# A nanobody against an Actinomycetes toxin

How do you cover a patch of valine and leucine side chains when arginines sit around it? That is the problem posed by this site on a toxin from Actinomycetes: the binder has to bury nonpolar surface while leaving charged groups with partners or access to water.

Target: MEVKDSALKHGVRPEDIRHALVNVIIVHFFDDYRMVVGPARDGSLLEVAVNRSSEVIHAMPVRPKFLRRK

Starting nanobody: EVQLVESGGGLVRAGGSLRLSCAASLRFLSGVTWDFGWFRQDPGKEREFVAAIYWDDGGTSYPDSVKGRFTISKDNARNAVYLQMNNLKPEDTAVYYCAVGKVAVRDARVYNYWGQGTQVTVSS

Structure prediction before any mutation:
């Protein structure tokens, strides 16, 4: 199990999370986690957070603030 | 495959040590940043996460089953990643794979490239 329950609460399916993680286009670094942006299987962009234990802790449709590369 | 090559596997007695190496293709040096992971697999089972190292700060991640015994490290000059395995146990016997992905997670299915694997056998 690599996906925490908190990551599933916005209705994003694990298969779409995996698709986004394979096809990451943007990475944002924070002290305790990384937020990445990548496409779901239908091409819509997701934001996905990964903690320092390499676990997925959050996934939802991307918010505009994460579309900037900085 | 041509992009990732593992080496350093072999037969070792319980309590012993091995150091695995993973050499990445020179083409990966330019324009792309990658996290590295080590996975292992017993026949008939899924690949199990063993270690990750992050490209940005060199941070590392381990499951409890190997924490304190295994250490992942990298050599940016050689574009290589290593897995130091100490205090080896018979249950560490497996084929060990090096993998790269844009972001390291514990799920093997998100990694973009894999090596062919190196066998580690720990005898009692």
């Amino acid at each position: 199990m690599e996906v925490k329950d908190s990551a599933l609460k916005h209705g994003v399916r694990p298969e779409d999370i995996r698709h986004a993680l394979v096809n990451v286009i943007i990475v944002h670094f924070f002290d305790d986690y990384r937020m990445v942006v990548g496409p779901a299987r239908d091409g819509s962009l997701l934001e996905v957070a990964v903690n320092r234990s390499s676990e997925v802790i959050h996934a939802m449709p991307v918010r505009p603030k994460f579309l900037r590369r900085k | 495959e041509v992009q990732l090559v593992e080496s350093g596997g072999g037969l070792v007695r319980a309590g012993g040590s091995l150091r695995l190496s993973c050499a990445a293709s020179l083409r990966f040096l330019s324009g792309v940043t990658w996290d590295f992971g080590w996975f292992r697999q017993d026949p008939g089972k899924e690949r199990e996460f063993v270690a990750a190292i992050y490209w940005d700060d060199g941070g590392t991640s381990y499951p409890d089953s190997v924490k304190g015994r295994f250490t992942i490290s990298k050599d940016n000059a050689r574009n290589a990643v290593y897995l130091q395995m100490n205090n080896l146990k018979p249950e560490d016997t497996a084929v060990y794979y090096c993998a790269v992905g844009k972001v390291a997670v514990r799920d093997a299915r998100v990694y973009n490239y894999w090596g062919q694997g190196t066998q580690v056998t720990v005898s009692s």

Structures and outcomes are computed, not measured, with each edit's effect deduced from how a structure predictor rates the interface. Numbering runs sequentially along each chain and follows no antibody scheme. Each candidate is compared with the parent sequence, meaning the best design so far.

## CDR1 and the target's Arg34

The first candidate carries Asp35Tyr in the binder, and its predicted affinity is much lower. Asp35 forms a salt bridge with target Arg34, whereas tyrosine only grazes target Phe29. Binder Tyr54 and Ser61 also lose contacts. Binder Asp56 picks up a bridge to Arg34, but apparently cannot compensate.

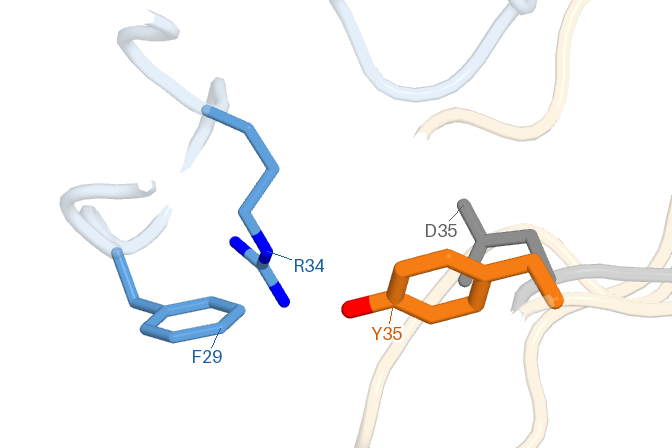
Asp35Tyr beside target Phe29 and Arg34, with the old side chain gray, the new one orange and target residues blue. Each close-up shows one of several predicted models, with close polar atoms joined by dashes; the text follows the consensus of the predictions, so the two can differ.

## CDR3 and CDR2 across the helix and strands

Arg109Gln leaves predicted affinity about the same. Binder Arg109 rests against target Arg18 despite their like charges. Glutamine keeps the packing and adds a hydrogen bond, to no evident benefit, so the parent sequence stays.

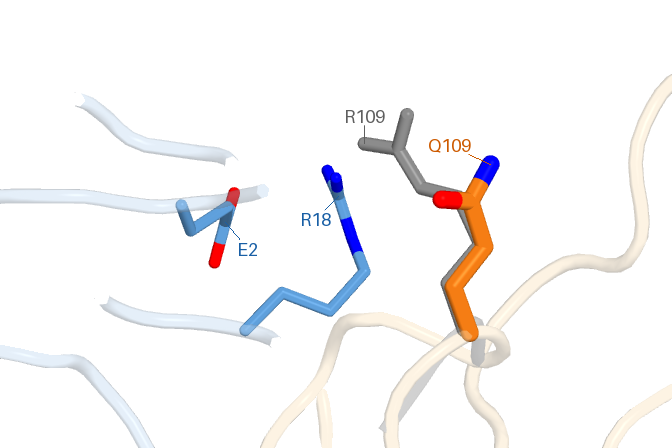
Arg109Gln near target Glu2 and Arg18.

With Val110Leu, predicted affinity falls sharply. The binder's valine sits against target Arg18 and Leu21, and the leucine variant cannot be placed reliably. A longer, differently branched side chain may not fit against this helix.

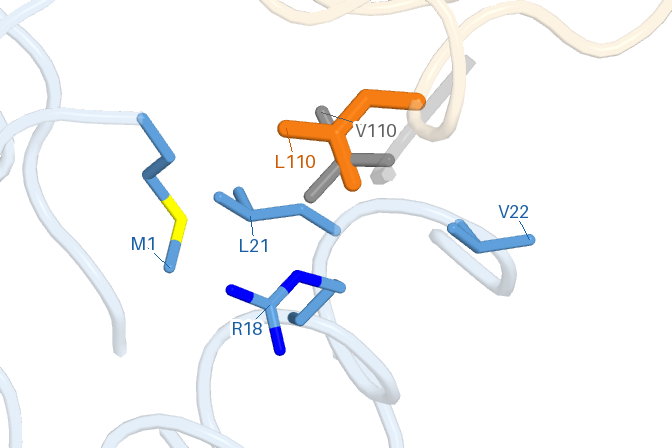
Val110Leu with target Arg18, Leu21 and Val22.

Ala104Tyr also gives much lower predicted affinity. Alanine only brushes target Arg34, Val50 and Ser54, yet tyrosine leaves the binding mode uncertain. Light contact need not mean spare room, and the ring is probably too large.

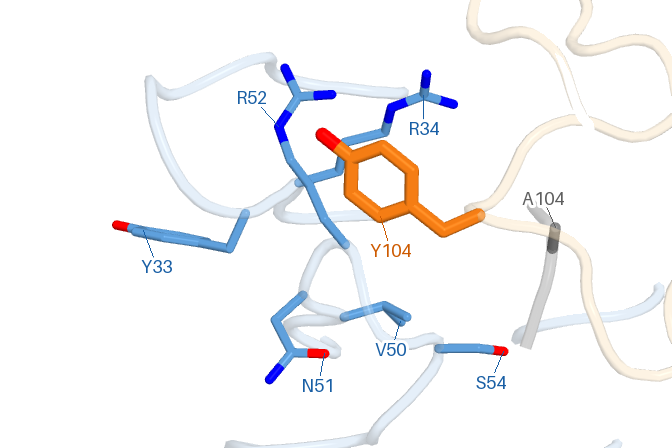
Ala104Tyr among target Arg34, Val50 and Ser54.

For Asp35Leu/Tyr54Trp/Asp57Leu/Ser61Glu, predicted affinity is far lower, with no dependable model of the complex. The leucines remove the acids that pair with target Arg34 and Arg52, while the other edits replace hydrogen-bond partners of target Ser54. Lost charge pairing is a plausible cause, but no single edit can be blamed.

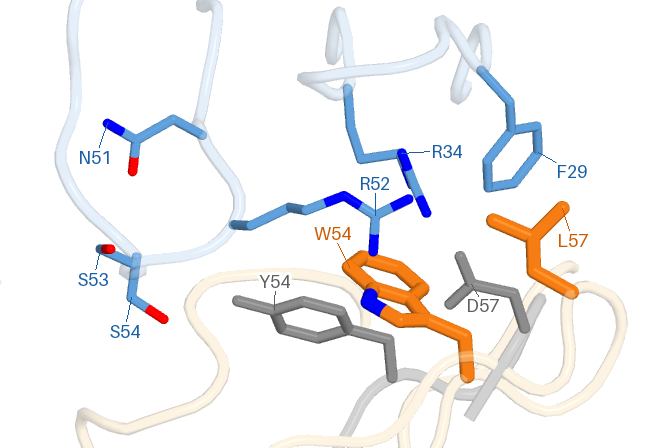
Tyr54Trp and Asp57Leu near target Arg34, Arg52 and Ser54.

Arg109Lys makes no real difference to predicted affinity and is not kept. Lysine lies against target Arg18 as arginine does, suggesting that the particular end group matters little.

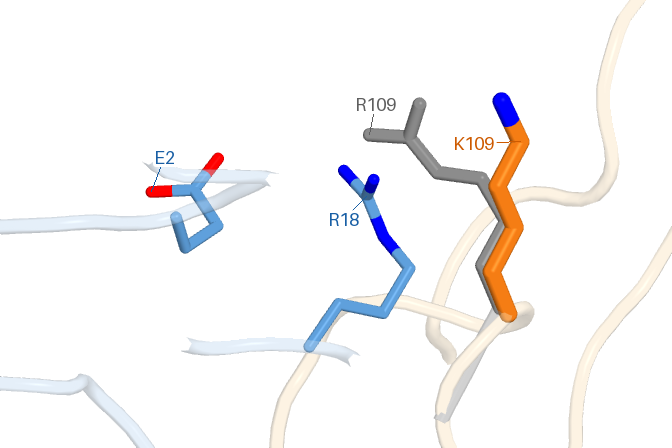
Arg109Lys beside target Glu2 and Arg18.

Predicted affinity drops steeply with Val103Gly. The binder's valine nestles among target Leu21, Val36 and Val50, and without it the nanobody finds no convincing placement. Glycine likely leaves this hydrophobic patch unfilled and may also loosen the loop.

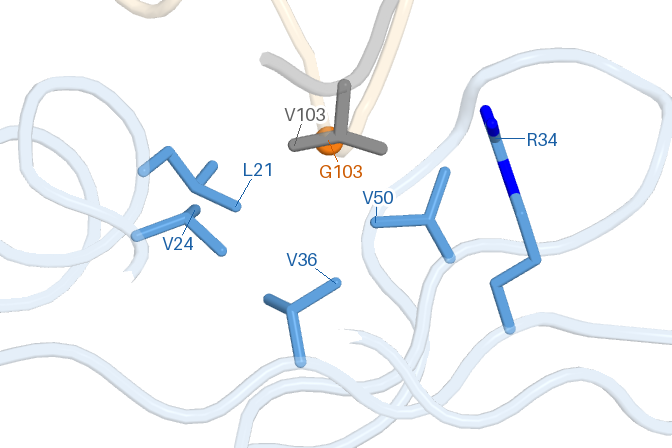
Val103Gly laid onto the parent's pose, with target Leu21, Val36 and Val50.

Tyr54Phe raises predicted affinity and becomes the parent sequence. The ring still lies against target Arg34 and Arg52, but the hydrogen bonds to target Ser54 and the Arg52 backbone disappear. Elsewhere, binder Asp56 gains a salt bridge to Arg34, and binder Lys102 a hydrogen bond to the backbone of target Val24. A hydroxyl must shed water to enter an interface, and this one's bonds may not repay that cost.

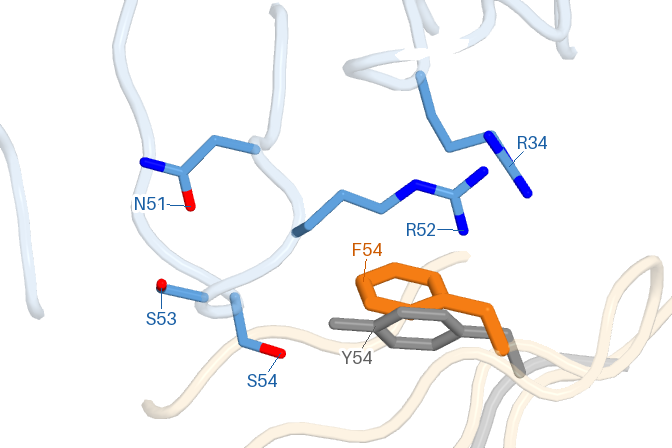
Tyr54Phe with target Arg34, Arg52 and Ser54.

Val105Thr yields similar predicted affinity and is not adopted here. Threonine has nearly the shape of valine and keeps the contact with target Val50.

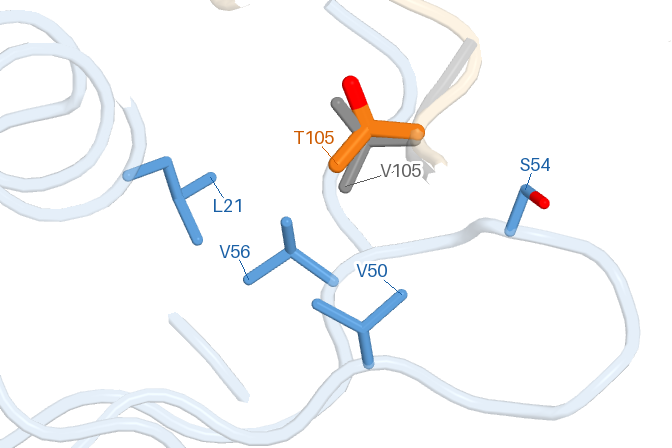
Val105Thr near target Leu21, Val50 and Val56.

Predicted affinity is again essentially unchanged with Arg109Asp, so arginine stays. Aspartate turns the like-charge pairing with target Arg18 into a salt bridge, which looks attractive on paper. Yet positive, neutral and negative residues all fare alike here, perhaps because water screens the charges.

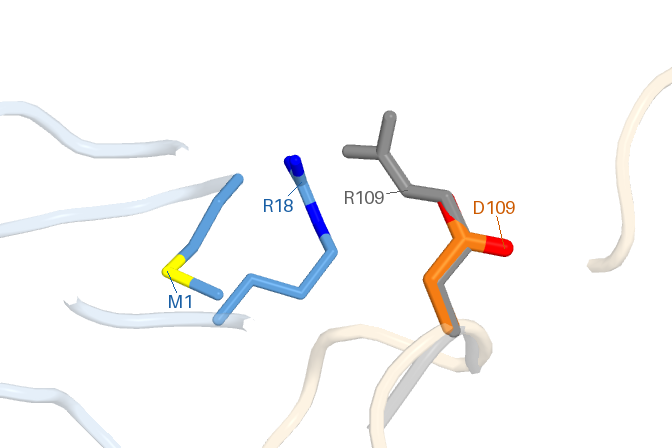
Arg109Asp beside target Met1 and Arg18.

## Around the target's Arg52 and N-terminus

Gly59Ser gives higher predicted affinity and is carried forward. Glycine hardly reaches target Arg52, whereas serine packs against it. Binder Asp56 adds a salt bridge to that arginine, and binder Asp57 now packs against it too. In CDR3, Lys102 trades its hydrogen bond to target Val24 for one from its own backbone to target Arg34, and Arg106 loses contact with target Ser54. A snugger enclosure of Arg52 plausibly outweighs the losses.

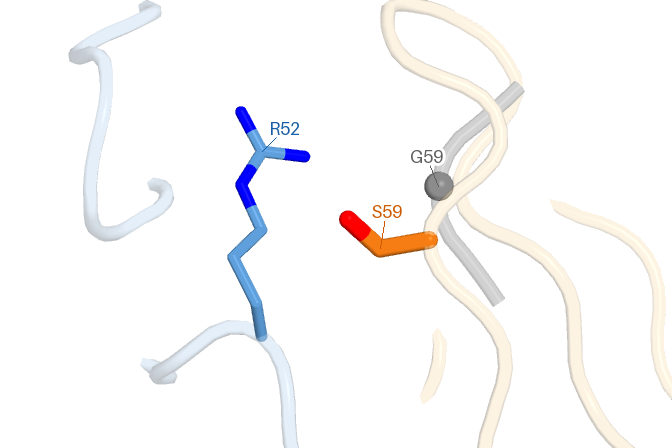
Gly59Ser next to target Arg52.

The next candidate, Phe28Thr/Lys102Arg/Val105Thr/Asp107Met, has higher predicted affinity and becomes the parent sequence. Met107 gives up aspartate's salt bridge to target Arg18 and its contact with target Met1, lying instead against target Glu2, Val3 and Arg18. Arg102 keeps lysine's contacts and restores the hydrogen bond to the target's Val24 backbone. Binder Arg106 regains its packing and backbone pairing with target Ser54, though it loses a salt bridge to Glu2.

Thr105 still touches target Val50 and is neutral when tried alone, while binder position 28 has no persistent target contact before or after. That makes positions 102 and 107 the likelier contributors, but neither edit is isolated.

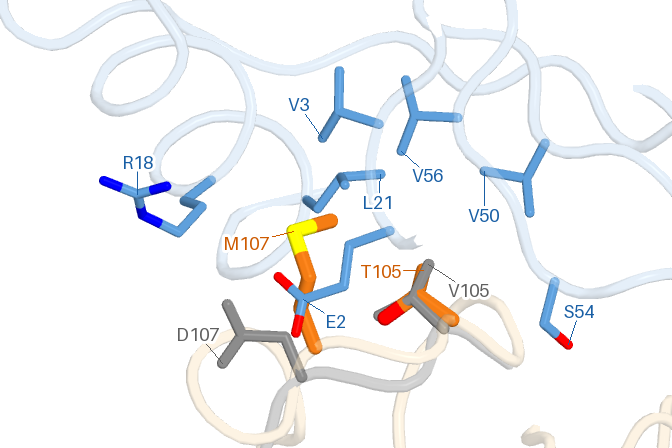
Asp107Met and Val105Thr with target Glu2, Val3, Arg18 and Val50.

Phe54Asn lowers predicted affinity. Asparagine still touches target Arg34, but replaces packing against target Arg52 with a hydrogen bond to its backbone. Binder Ser59 loses contact with Arg52, and binder Arg102 and Val103 lose theirs with Arg34. Tyrosine and asparagine both make that backbone bond and both trail phenylalanine, which suggests that nonpolar packing is worth more here.

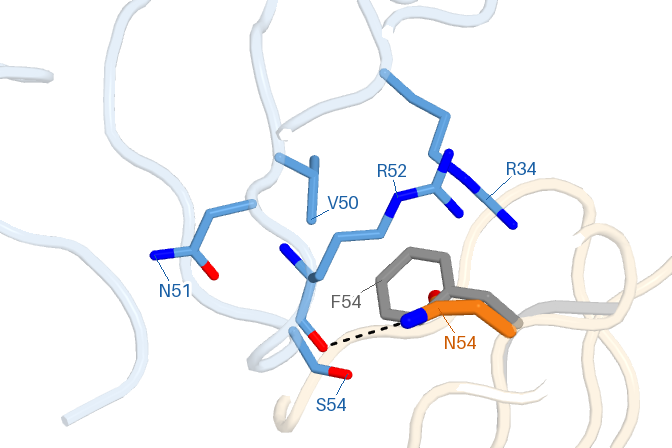
Phe54Asn near target Arg34 and Arg52.

## CDR3 along the target's Val22 and Val24

Arg102Ile sends predicted affinity much lower. Arginine packs against target Val24 and hydrogen-bonds to its backbone, while the isoleucine variant has no trustworthy placement. Isoleucine lacks both the reach and the side-chain donor that lysine and arginine share, which may explain the drop.

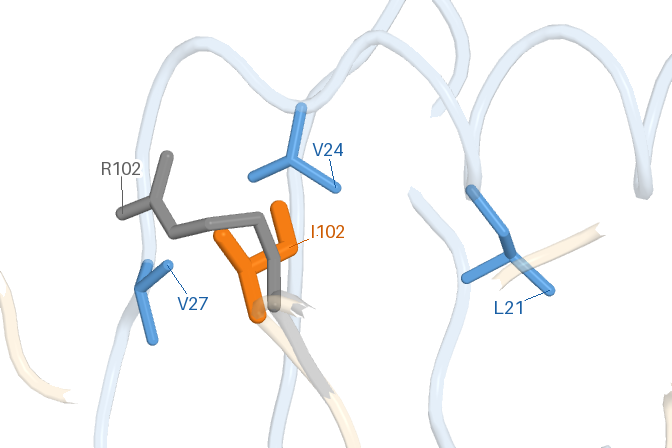
Arg102Ile laid onto the parent's pose, with target Leu21, Val24 and Val27.

With Asn112Phe, predicted affinity is far lower as well. Asparagine hydrogen-bonds to the backbone of target Val22. A phenyl ring cannot do that and may crowd the site, although the modelled complex is too uncertain to tell.

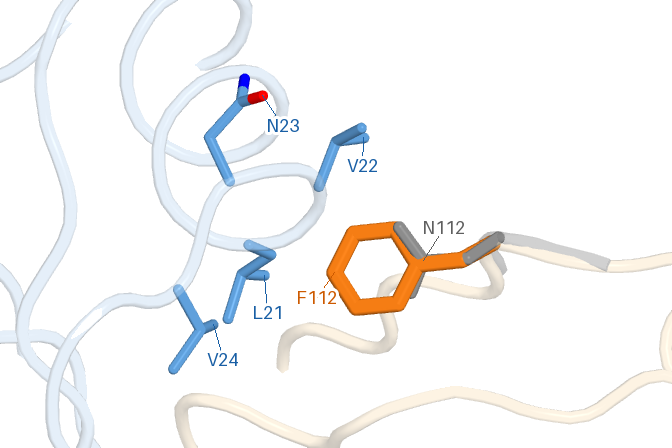
Asn112Phe laid onto the parent's pose, near target Val22, Asn23 and Val24.

Ser61Asp/Arg106Leu/Val110Thr/Asn112Asp lowers predicted affinity greatly and leaves the binding mode unresolved. In the parent, Ser61 and Arg106 engage target Ser53 and Ser54, Val110 covers target Arg18, Leu21 and Val22, and Asn112 bonds to the Val22 backbone. Putting charges at neutral hydrogen-bonding sites and a hydroxyl in a nonpolar contact could each be costly, but the effects cannot be separated.

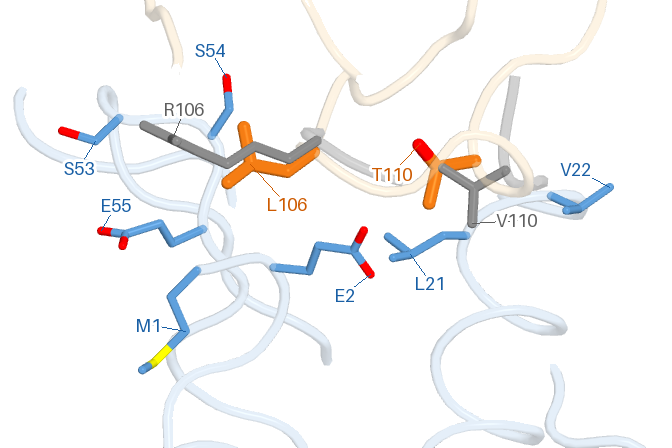
Arg106Leu and Val110Thr laid onto the parent's pose, with target Glu2, Leu21, Val22, Ser53 and Ser54.

## The whole interface

The best design carries Phe28Thr/Tyr54Phe/Gly59Ser/Lys102Arg/Val105Thr/Asp107Met. Its predicted affinity is much higher than that of the starting nanobody, and its interface is modelled with confidence.

Final sequence: EVQLVESGGGLVRAGGSLRLSCAASLRTLSGVTWDFGWFRQDPGKEREFVAAIFWDDGSTSYPDSVKGRFTISKDNARNAVYLQMNNLKPEDTAVYYCAVGRVATRMARVYNYWGQGTQVTVSS

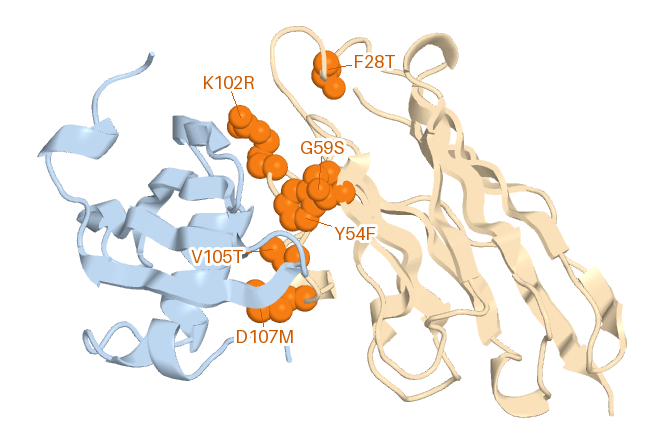
The final complex, with the target pale blue, the binder pale orange and side chains that differ from the start as orange spheres.

Around target Arg34 and Arg52, the predictions favor binder aspartates at 35, 56 and 57, phenylalanine at 54 and serine at 59. Of those acids, only Asp35 is tested alone. Over the hydrophobic patch they favor compact CDR3 residues: valine at 103 and 110, alanine at 104, and valine or threonine at 105. Along the target backbone at Val22 and Val24, they favor asparagine at binder position 112 and a long hydrogen-bond donor at 102. Ser61, Arg106 and Met107 round out the binder's interface, with support only from combined edits, and position 109 tolerates either charge.

The predictions argue against adding bulk at 104, 110 or 112, stripping the side chain from 103, or removing the acid at 35. They also caution against chasing every available hydrogen bond or salt bridge, since at this site a close fit often appears to count for more.